# Editing an antibody Fv against a DUF2188 domain-containing protein

The target is a DUF2188 domain-containing protein from Modestobacter.

Target sequence: MAERHDIHVVPHDHEGWLVRRENQDEPIGNYATQAEAEEAGRTIAKEEKVELFVHSHTGQIRDRSTYGHDPRNIPG

Starting binder: VH: EVQLVESGGGLVKPGGSLKLSCTASGFTFSLYMMSWVRQTPEKRLEWVAFINPVGSDKYYPDTVKGRFTISRDNAENTLYLQMSSLKSEDTAIYYCARQYLSSLKYWGLGTTLTVSS VL: DIQMTQSPSSLSASLGGRVTITCKASQDNFLNLAWYQHKPGKGPRLLIHYIDRLQPGIPSRFSGSGSGRDYSFSISNLEPEDVATYYCLQNDDLFSFGAGTKLELK

Predicted structure:
Amino acid sequence: MAERHDIHVVPHDHEGWLVRRENQDEPIGNYATQAEAEEAGRTIAKEEKVELFVHSHTGQIRDRSTYGHDPRNIPG
Amino acid sequence: EVQLVESGGGLVKPGGSLKLSCTASGFTFSLYMMSWVRQTPEKRLEWVAFINPVGSDKYYPDTVKGRFTISRDNAENTLYLQMSSLKSEDTAIYYCARQYLSSLKYWGLGTTLTVSS
Amino acid sequence: DIQMTQSPSSLSASLGGRVTITCKASQDNFLNLAWYQHKPGKGPRLLIHYIDRLQPGIPSRFSGSGSGRDYSFSISNLEPEDVATYYCLQNDDLFSFGAGTKLELK
Repeated sequence: MAERHDIHVVPHDHEGWLVRRENQDEPIGNYATQAEAEEAGRTIAKEEKVELFVHSHTGQIRDRSTYGHDPRNIPG
Repeated sequence: EVQLVESGGGLVKPGGSLKLSCTASGFTFSLYMMSWVRQTPEKRLEWVAFINPVGSDKYYPDTVKGRFTISRDNAENTLYLQMSSLKSEDTAIYYCARQYLSSLKYWGLGTTLTVSS
Repeated sequence: DIQMTQSPSSLSASLGGRVTITCKASQDNFLNLAWYQHKPGKGPRLLIHYIDRLQPGIPSRFSGSGSGRDYSFSISNLEPEDVATYYCLQNDDLFSFGAGTKLELK
């Protein structure tokens, strides 16, 4: 059973942004800008075939991107 | 193990002031957005303050803006709520909460403030 | 400010039964909606975030659904430990809670 953790880009402070896996305490990385964190998070989400969530400065989810597994297994 | 322990609650007269503390352990405190949330005697939950990880951004609802100040000391792993001009409607159990992503995941047991003559 | 209208204010149900609680928001919350369980003497417990995603360790008999402004929370196979007050929470425009639903067993 493969353990898959969606990737989150979250604020750390005015100047910093974290990339982290959902349900894990330690961040993957700390980046100076949201754009840098998004790029890094997107790379990881594509490689791990999970979703990428981007959060606002106060933590609200503002964007969701899906990379990889599609659970819709419908013949047709 | 994540722990949040509130203290400093008590009985205060209307117009008075009180400072609440919340001591954090079991996680890297400086990485997380924090909030204060209160439960009124009517059992409503009301968010009353938010602070970003470094302490530079703070937000409040209109009901407490100008009377309450949230702050943090990351070296001491402590969150504060300075309350002034207290009113009877501020009577509540006050919880310290750690934000995880977009939600408040970890909470303390609360400390009780009673504002009464 | 986003207002959350939670219904009903109280419920009484039998062991093994199913209950449904609803929240209606004054505006679209995207994915920023969560459900909490609160018991006296404890802090609130996060059950579901992102509308329908269960927290680790929460039994699958708890479920959430909804989109836009309309959200539902259900408990199936009710157990005595489910006696509590339940709240929805939006965080699309800083936190606001529904008024709560007190669940009792018959």

All structures and binding outcomes here are computed predictions, not measurements.

## Step 1: H:L101F

Q: Consider H:L101F in CDR-H3, where leucine packs against target H8. (H: and L: mark the binder's heavy and light chains, each numbered sequentially; unprefixed residues are the target's.) Does it raise, lower or preserve predicted binding?

A: It raises it, and this becomes the working design. Phenylalanine reaches V10, E22 and H55 as well as H8, so its broad ring probably covers this patch more fully.

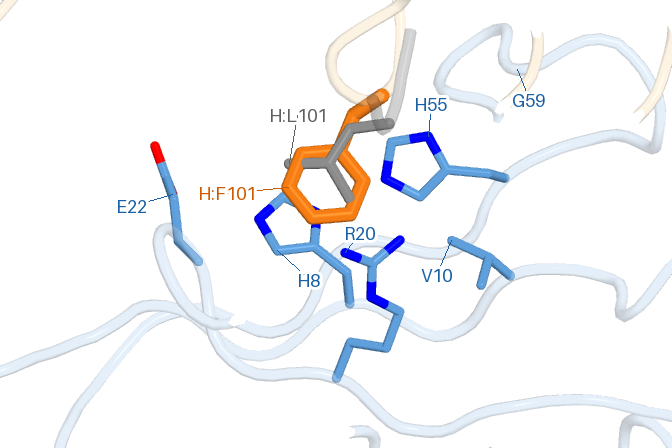
H:L101F near target H8, V10, E22 and H55, with the old side chain gray, the new one orange and target residues blue. Here and below, any dashes link polar atoms that lie close in one sampled model; a bond that most other predictions lack is treated as absent in the text.

## Step 2: H:Y100H, L:L31W, L:N32L

Q: H:Y100 (CDR-H3) hydrogen-bonds to E22 and N23. In CDR-L1, L:L31 packs on I61 and R64, and L:N32 bonds to the I61 backbone. Could these edits weaken the modelled interaction?

A: Yes, severely, so they are dropped. No reliable pose emerges. Tryptophan may crowd the site and leucine lacks asparagine's bonding amide, but neither is tested alone.

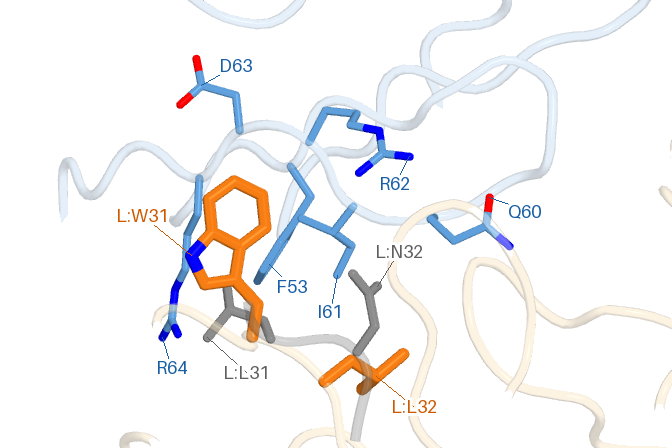
L:L31W and L:N32L beside target F53 and Q60 through R64.

## Step 3: H:F27R, H:V54Y, H:Q99T

Q: H:F27 (CDR-H1) grazes D25, H:V54 (CDR-H2) contacts D13, and H:Q99 (CDR-H3) bonds to the T58 backbone. Would these edits strengthen the predicted grip?

A: No, they weaken it and are discarded. Tyrosine packs on D13 and H14, but arginine and threonine find no lasting partner. Threonine may be too short to reach T58.

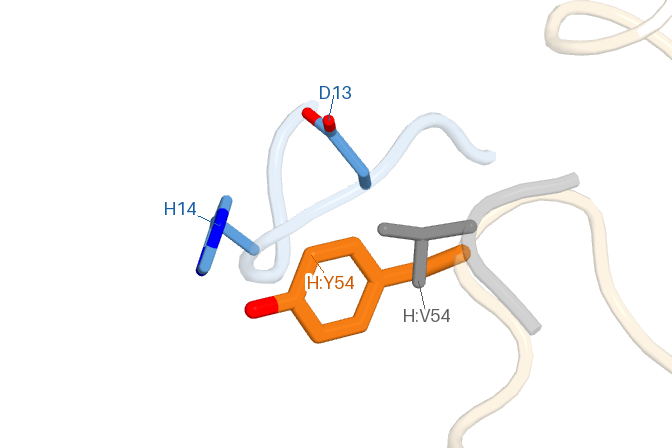
H:V54Y beside target D13 and H14.

## Step 4: H:L31Q, H:Y59W, L:L94F

Q: H:L31 (CDR-H1) brushes R20 and D25, H:Y59 (CDR-H2) packs on T58, and L:L94 (CDR-L3) skims T58 and Q60. Do these edits compromise predicted binding?

A: Yes, and the working design stays. Glutamine makes only glancing contact. Both new rings pack on T58, perhaps crowding it, since H:Q99 loses its bond there.

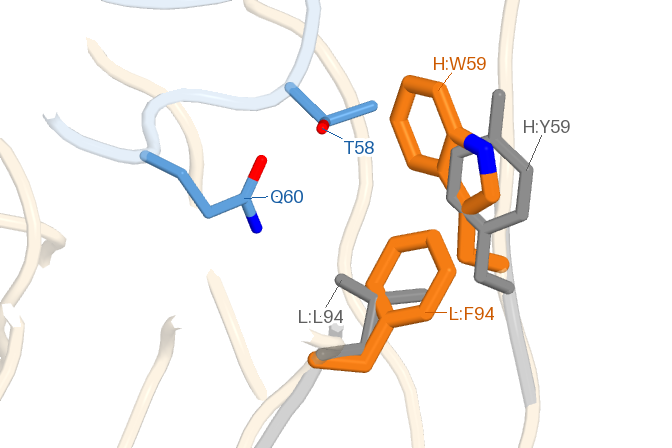
H:Y59W and L:L94F near target T58 and Q60.

## Step 5: H:Y32E, L:F30W

Q: Consider H:Y32E and L:F30W. The CDR-H1 tyrosine bonds to R20 and D25; the CDR-L1 phenylalanine lies on I61, R62 and D63. Does predicted binding rise, fall or hold?

A: It rises, and both edits are kept. Glutamate forms a salt bridge with R20, despite the like-charged D25 nearby, and tryptophan extends the packing to R64. Either could explain the gain.

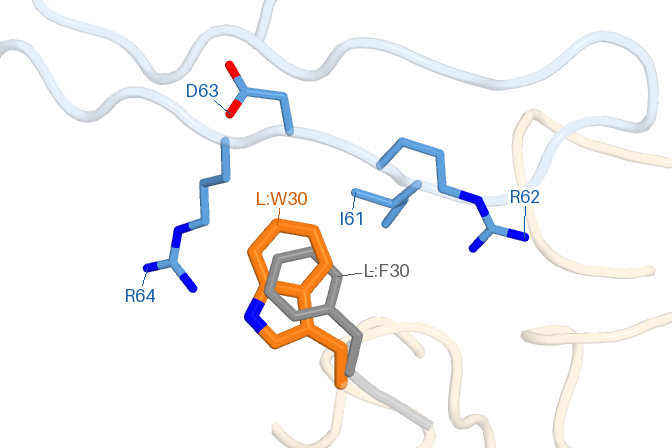
L:F30W along target I61, R62, D63 and R64.

## Step 6: H:Y59K, H:Y100H, H:F101I

Q: H:Y59 rests on T58, H:Y100 bonds to N23, and H:F101 spans H8, V10, R20, E22 and H55. Could these edits weaken the modelled interaction?

A: Yes, they likely do, and none is kept. Lysine still meets T58, and histidine holds the N23 backbone but loses the side-chain bond. Isoleucine retains only H8 and H55, plausibly giving up the ring's advantage.

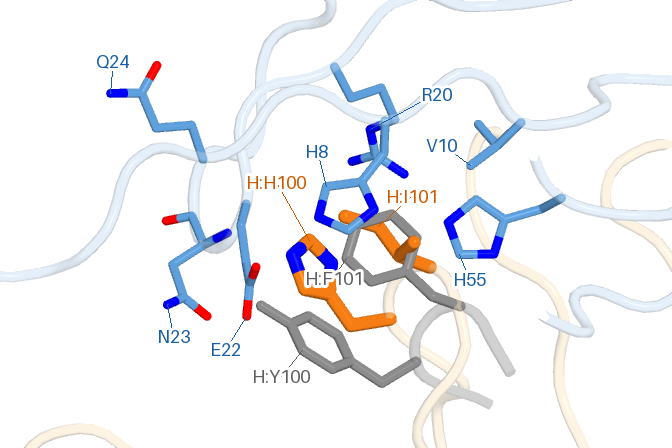
H:F101I and H:Y100H among target H8, V10, R20, E22, N23 and H55.

## Step 7: H:M33I, H:S102P

Q: H:M33 (CDR-H1) packs on T58 and G59, and H:S102 (CDR-H3) on I61. Would these edits tighten the predicted grip?

A: No, it loosens, so both are dropped. Isoleucine only grazes the target. Proline keeps I61 but may distort the loop, as H:Y100 loses a bond to N23.

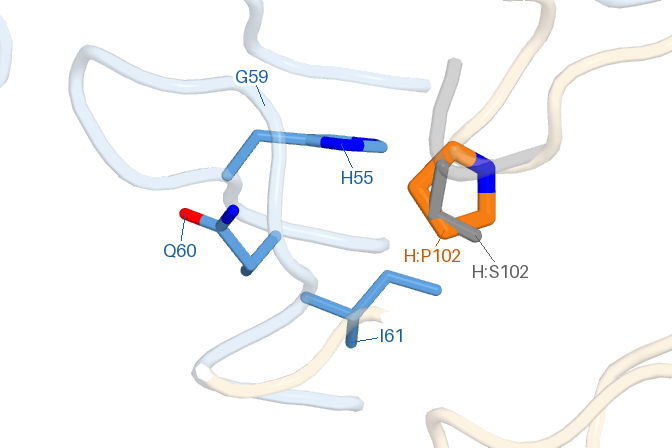
H:S102P near target H55, G59, Q60 and I61.

## Step 8: L:L31I

Q: L:L31 lies against I61 and R64. Does isoleucine here compromise predicted binding?

A: No, it roughly matches the working design, which stays unchanged. The same packing survives, although L:N91 loses its backbone bond to Q60. Similar size and hydrophobicity probably suffice.

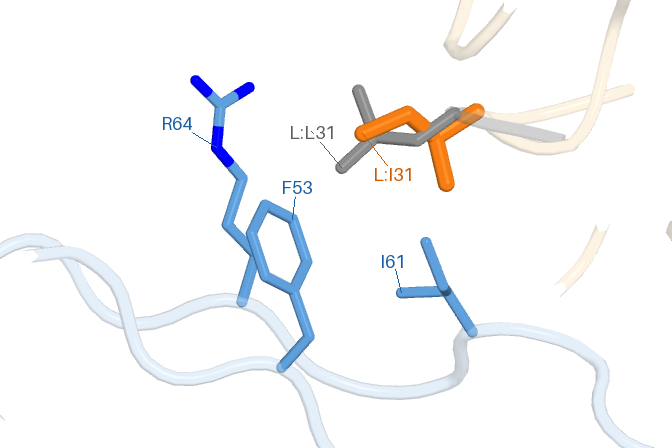
L:L31I beside target F53, I61 and R64.

## Step 9: H:F101Y, L:R53L, L:D92W

Q: Consider these edits together. H:F101 covers the H8 patch, L:R53 (CDR-L2) forms salt bridges with D6 and E51, and L:D92 (CDR-L3) with R62. Do they raise, lower or preserve predicted binding?

A: They lower it sharply and are discarded. Tyrosine adds a bond to the R21 backbone, but leucine loses touch and tryptophan merely packs on R62, while L:W30 loses contacts. The missing charge pairs are a likely cause.

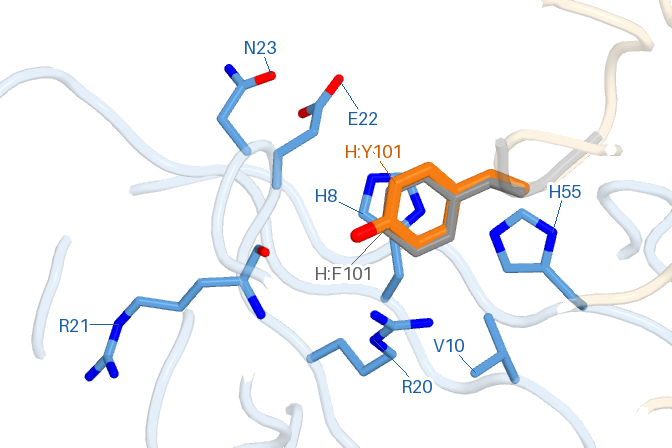
H:F101Y among target H8, V10, R21, E22 and H55.

## Step 10: H:F27Y

Q: H:F27 sits just within reach of D25. Could tyrosine here weaken the modelled interaction?

A: Unlikely; it should stay similar, and the edit is not adopted. Tyrosine also only grazes D25, so its hydroxyl apparently adds little at this edge.

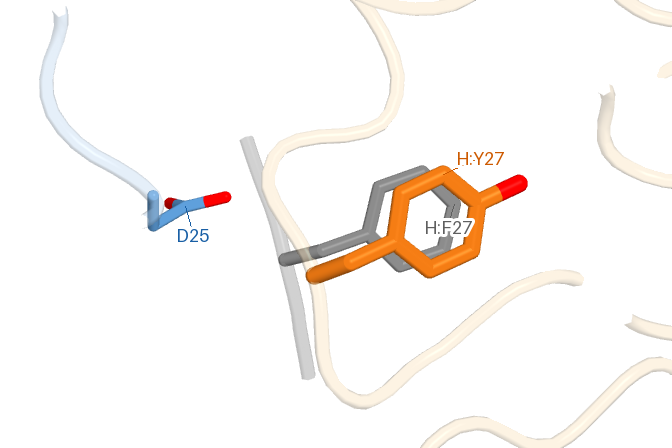
H:F27Y near target D25.

## Step 11: H:P53G, L:N29V

Q: Neither H:P53 (CDR-H2) nor L:N29 (CDR-L1) touches the target consistently. Would these edits strengthen the predicted grip?

A: Yes, and both join the working design. Glycine's backbone bonds to D13, H:R98 pairs with D25, and valine stays out of contact. Removing proline frees a backbone NH and may relax the loop, though valine could help indirectly.

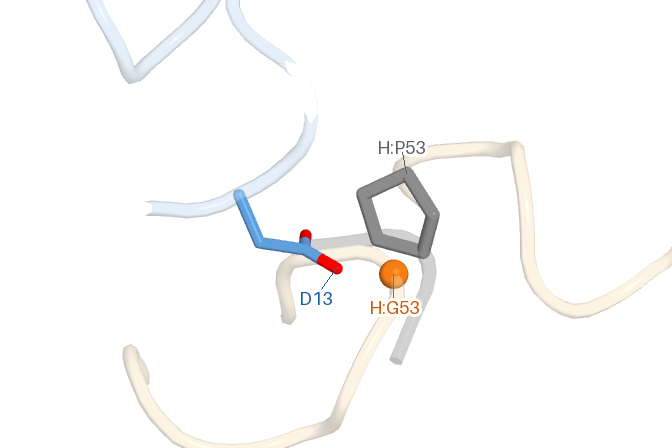
H:P53G beside target D13.

## Step 12: L:L31F, L:N32F

Q: L:L31 packs on I61 and R64, while L:N32 lies on Q60 and bonds to the I61 backbone. Do phenylalanines here compromise predicted binding?

A: Yes, badly, and they are dropped. As in step 2, no dependable pose is found. Both steps enlarge L:L31 and remove the L:N32 amide, so crowding and a lost bond remain equally plausible.

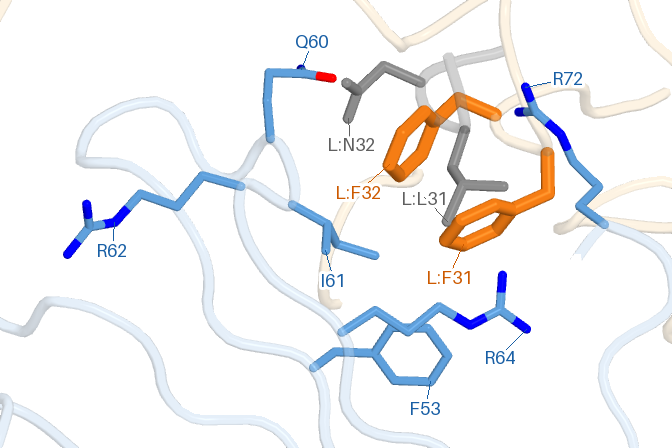
L:L31F and L:N32F near target F53, Q60, I61 and R64.

## Step 13: H:L31F, H:S56N

Q: Consider H:L31F and H:S56N. The leucine now packs on P27, and the CDR-H2 serine brushes H14. Does predicted binding rise, fall or hold?

A: It falls, so the working design stands. Phenylalanine adds H12 and asparagine still only brushes H14, but H:G53 and H:V54 lose their backbone bonds to D13. Either edit may nudge CDR-H2 out of place.

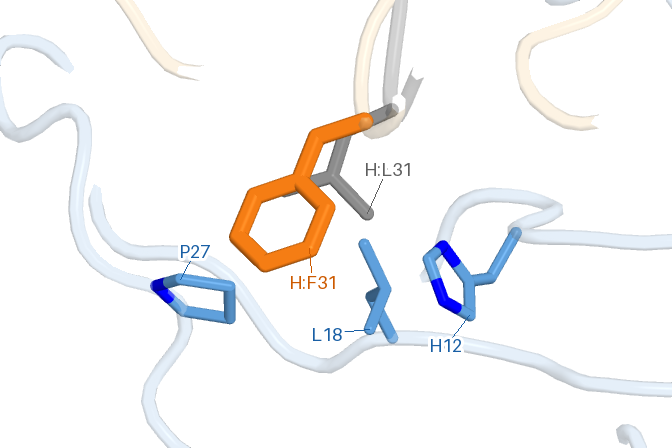
H:L31F near target H12, L18 and P27.

## Step 14: H:M33L, H:V54T, L:D52S

Q: H:M33 packs on T58 and G59, H:V54 contacts D13, and L:D52 (CDR-L2) has no regular partner. Could these edits weaken the modelled interaction?

A: Unlikely; they should strengthen it, and all are kept. Leucine packs on H12, threonine and H:S56 bond to D13, and H:G53 switches to the H12 backbone. L:S52 stays out of contact. A hydroxyl plausibly suits acidic D13, though no edit is isolated.

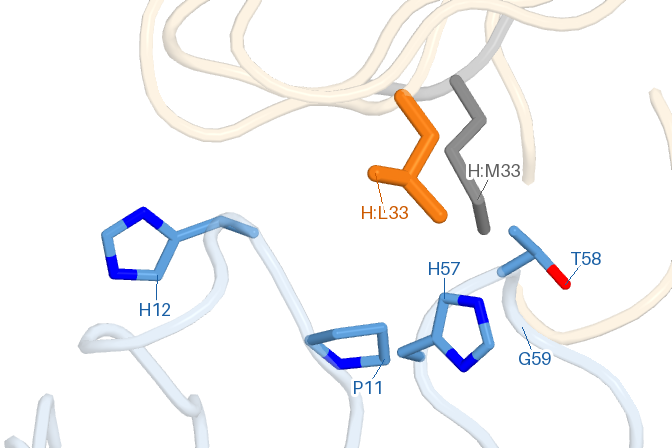
H:M33L among target P11, H12, T58 and G59.

## Step 15: H:Q99K

Q: H:Q99 hydrogen-bonds to the T58 backbone. Would lysine strengthen the predicted grip?

A: No, it weakens it and is discarded. Lysine packs on G59 without that bond, and L:N32 and L:N91 lose contacts with Q60. Since threonine also misses the bond in step 3, glutamine's reach and neutral amide both seem to matter.

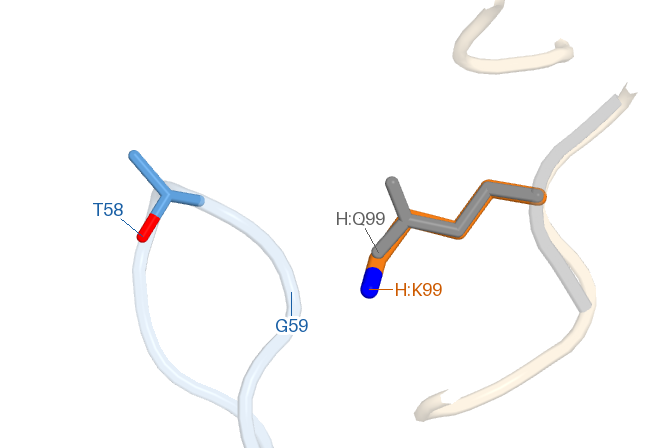
H:Q99K beside target T58 and G59.

## Step 16: H:L31Q, L:Y50W

Q: H:L31 now packs on H12 and L18. L:Y50 (CDR-L2) bonds to H8 and packs on H8, E22, F53 and I61. Do these edits compromise predicted binding?

A: Yes, greatly, and neither is kept. Glutamine loses H12, while tryptophan loses F53 and the bond to H8. Tyrosine's hydroxyl and smaller ring probably fit better, but glutamine may share the blame.

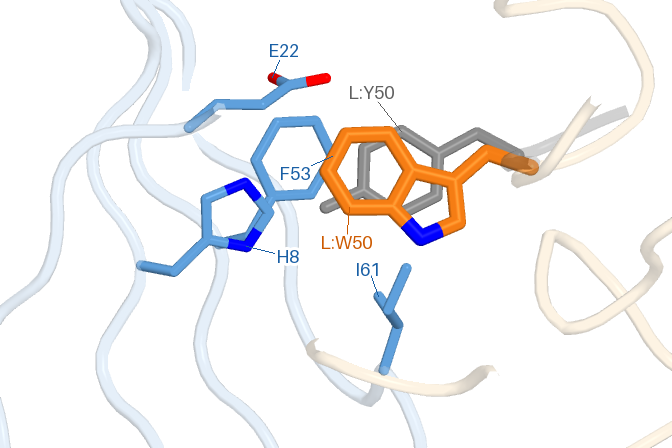
L:Y50W among target H8, E22, F53 and I61.

## What this target wants

The best design comes from step 14 and is predicted to bind far better than the start. It carries H:Y32E, H:M33L, H:P53G, H:V54T, H:L101F, L:N29V, L:F30W and L:D52S.

Final binder: VH: EVQLVESGGGLVKPGGSLKLSCTASGFTFSLELMSWVRQTPEKRLEWVAFINGTGSDKYYPDTVKGRFTISRDNAENTLYLQMSSLKSEDTAIYYCARQYFSSLKYWGLGTTLTVSS VL: DIQMTQSPSSLSASLGGRVTITCKASQDVWLNLAWYQHKPGKGPRLLIHYISRLQPGIPSRFSGSGSGRDYSFSISNLEPEDVATYYCLQNDDLFSFGAGTKLELK

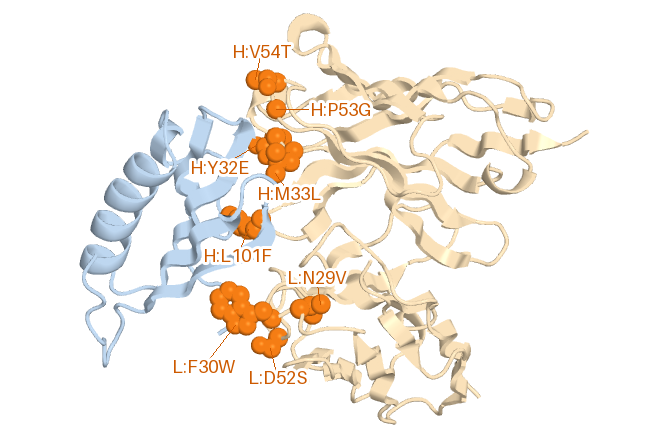
The final complex, with the target pale blue, the binder pale orange and side chains that differ from the start as orange spheres.

The predictions most directly favor H:F101, a ring over the H8 patch, and H:Q99, an amide reaching the T58 backbone. Each is supported by a single edit.

Grouped edits suggest the rest. The strand around I61 appears to want the broad ring of L:W30, leucine or isoleucine at L:31, and the amide of L:N32. H:Y100 and L:Y50 supply hydrogen bonds to N23 and H8. Opposite charges pair H:E32 with R20, L:R53 with D6 and E22, and L:D92 with R62. Around H12 and D13, the models favor leucines at H:31 and H:33, flexible H:G53, and small hydroxyl side chains at H:54 and H:56.

The predictions argue against pairing an aromatic at L:31 with a hydrophobic L:32, trading salt bridges for hydrophobic side chains, and adding bulk around T58 or at L:50.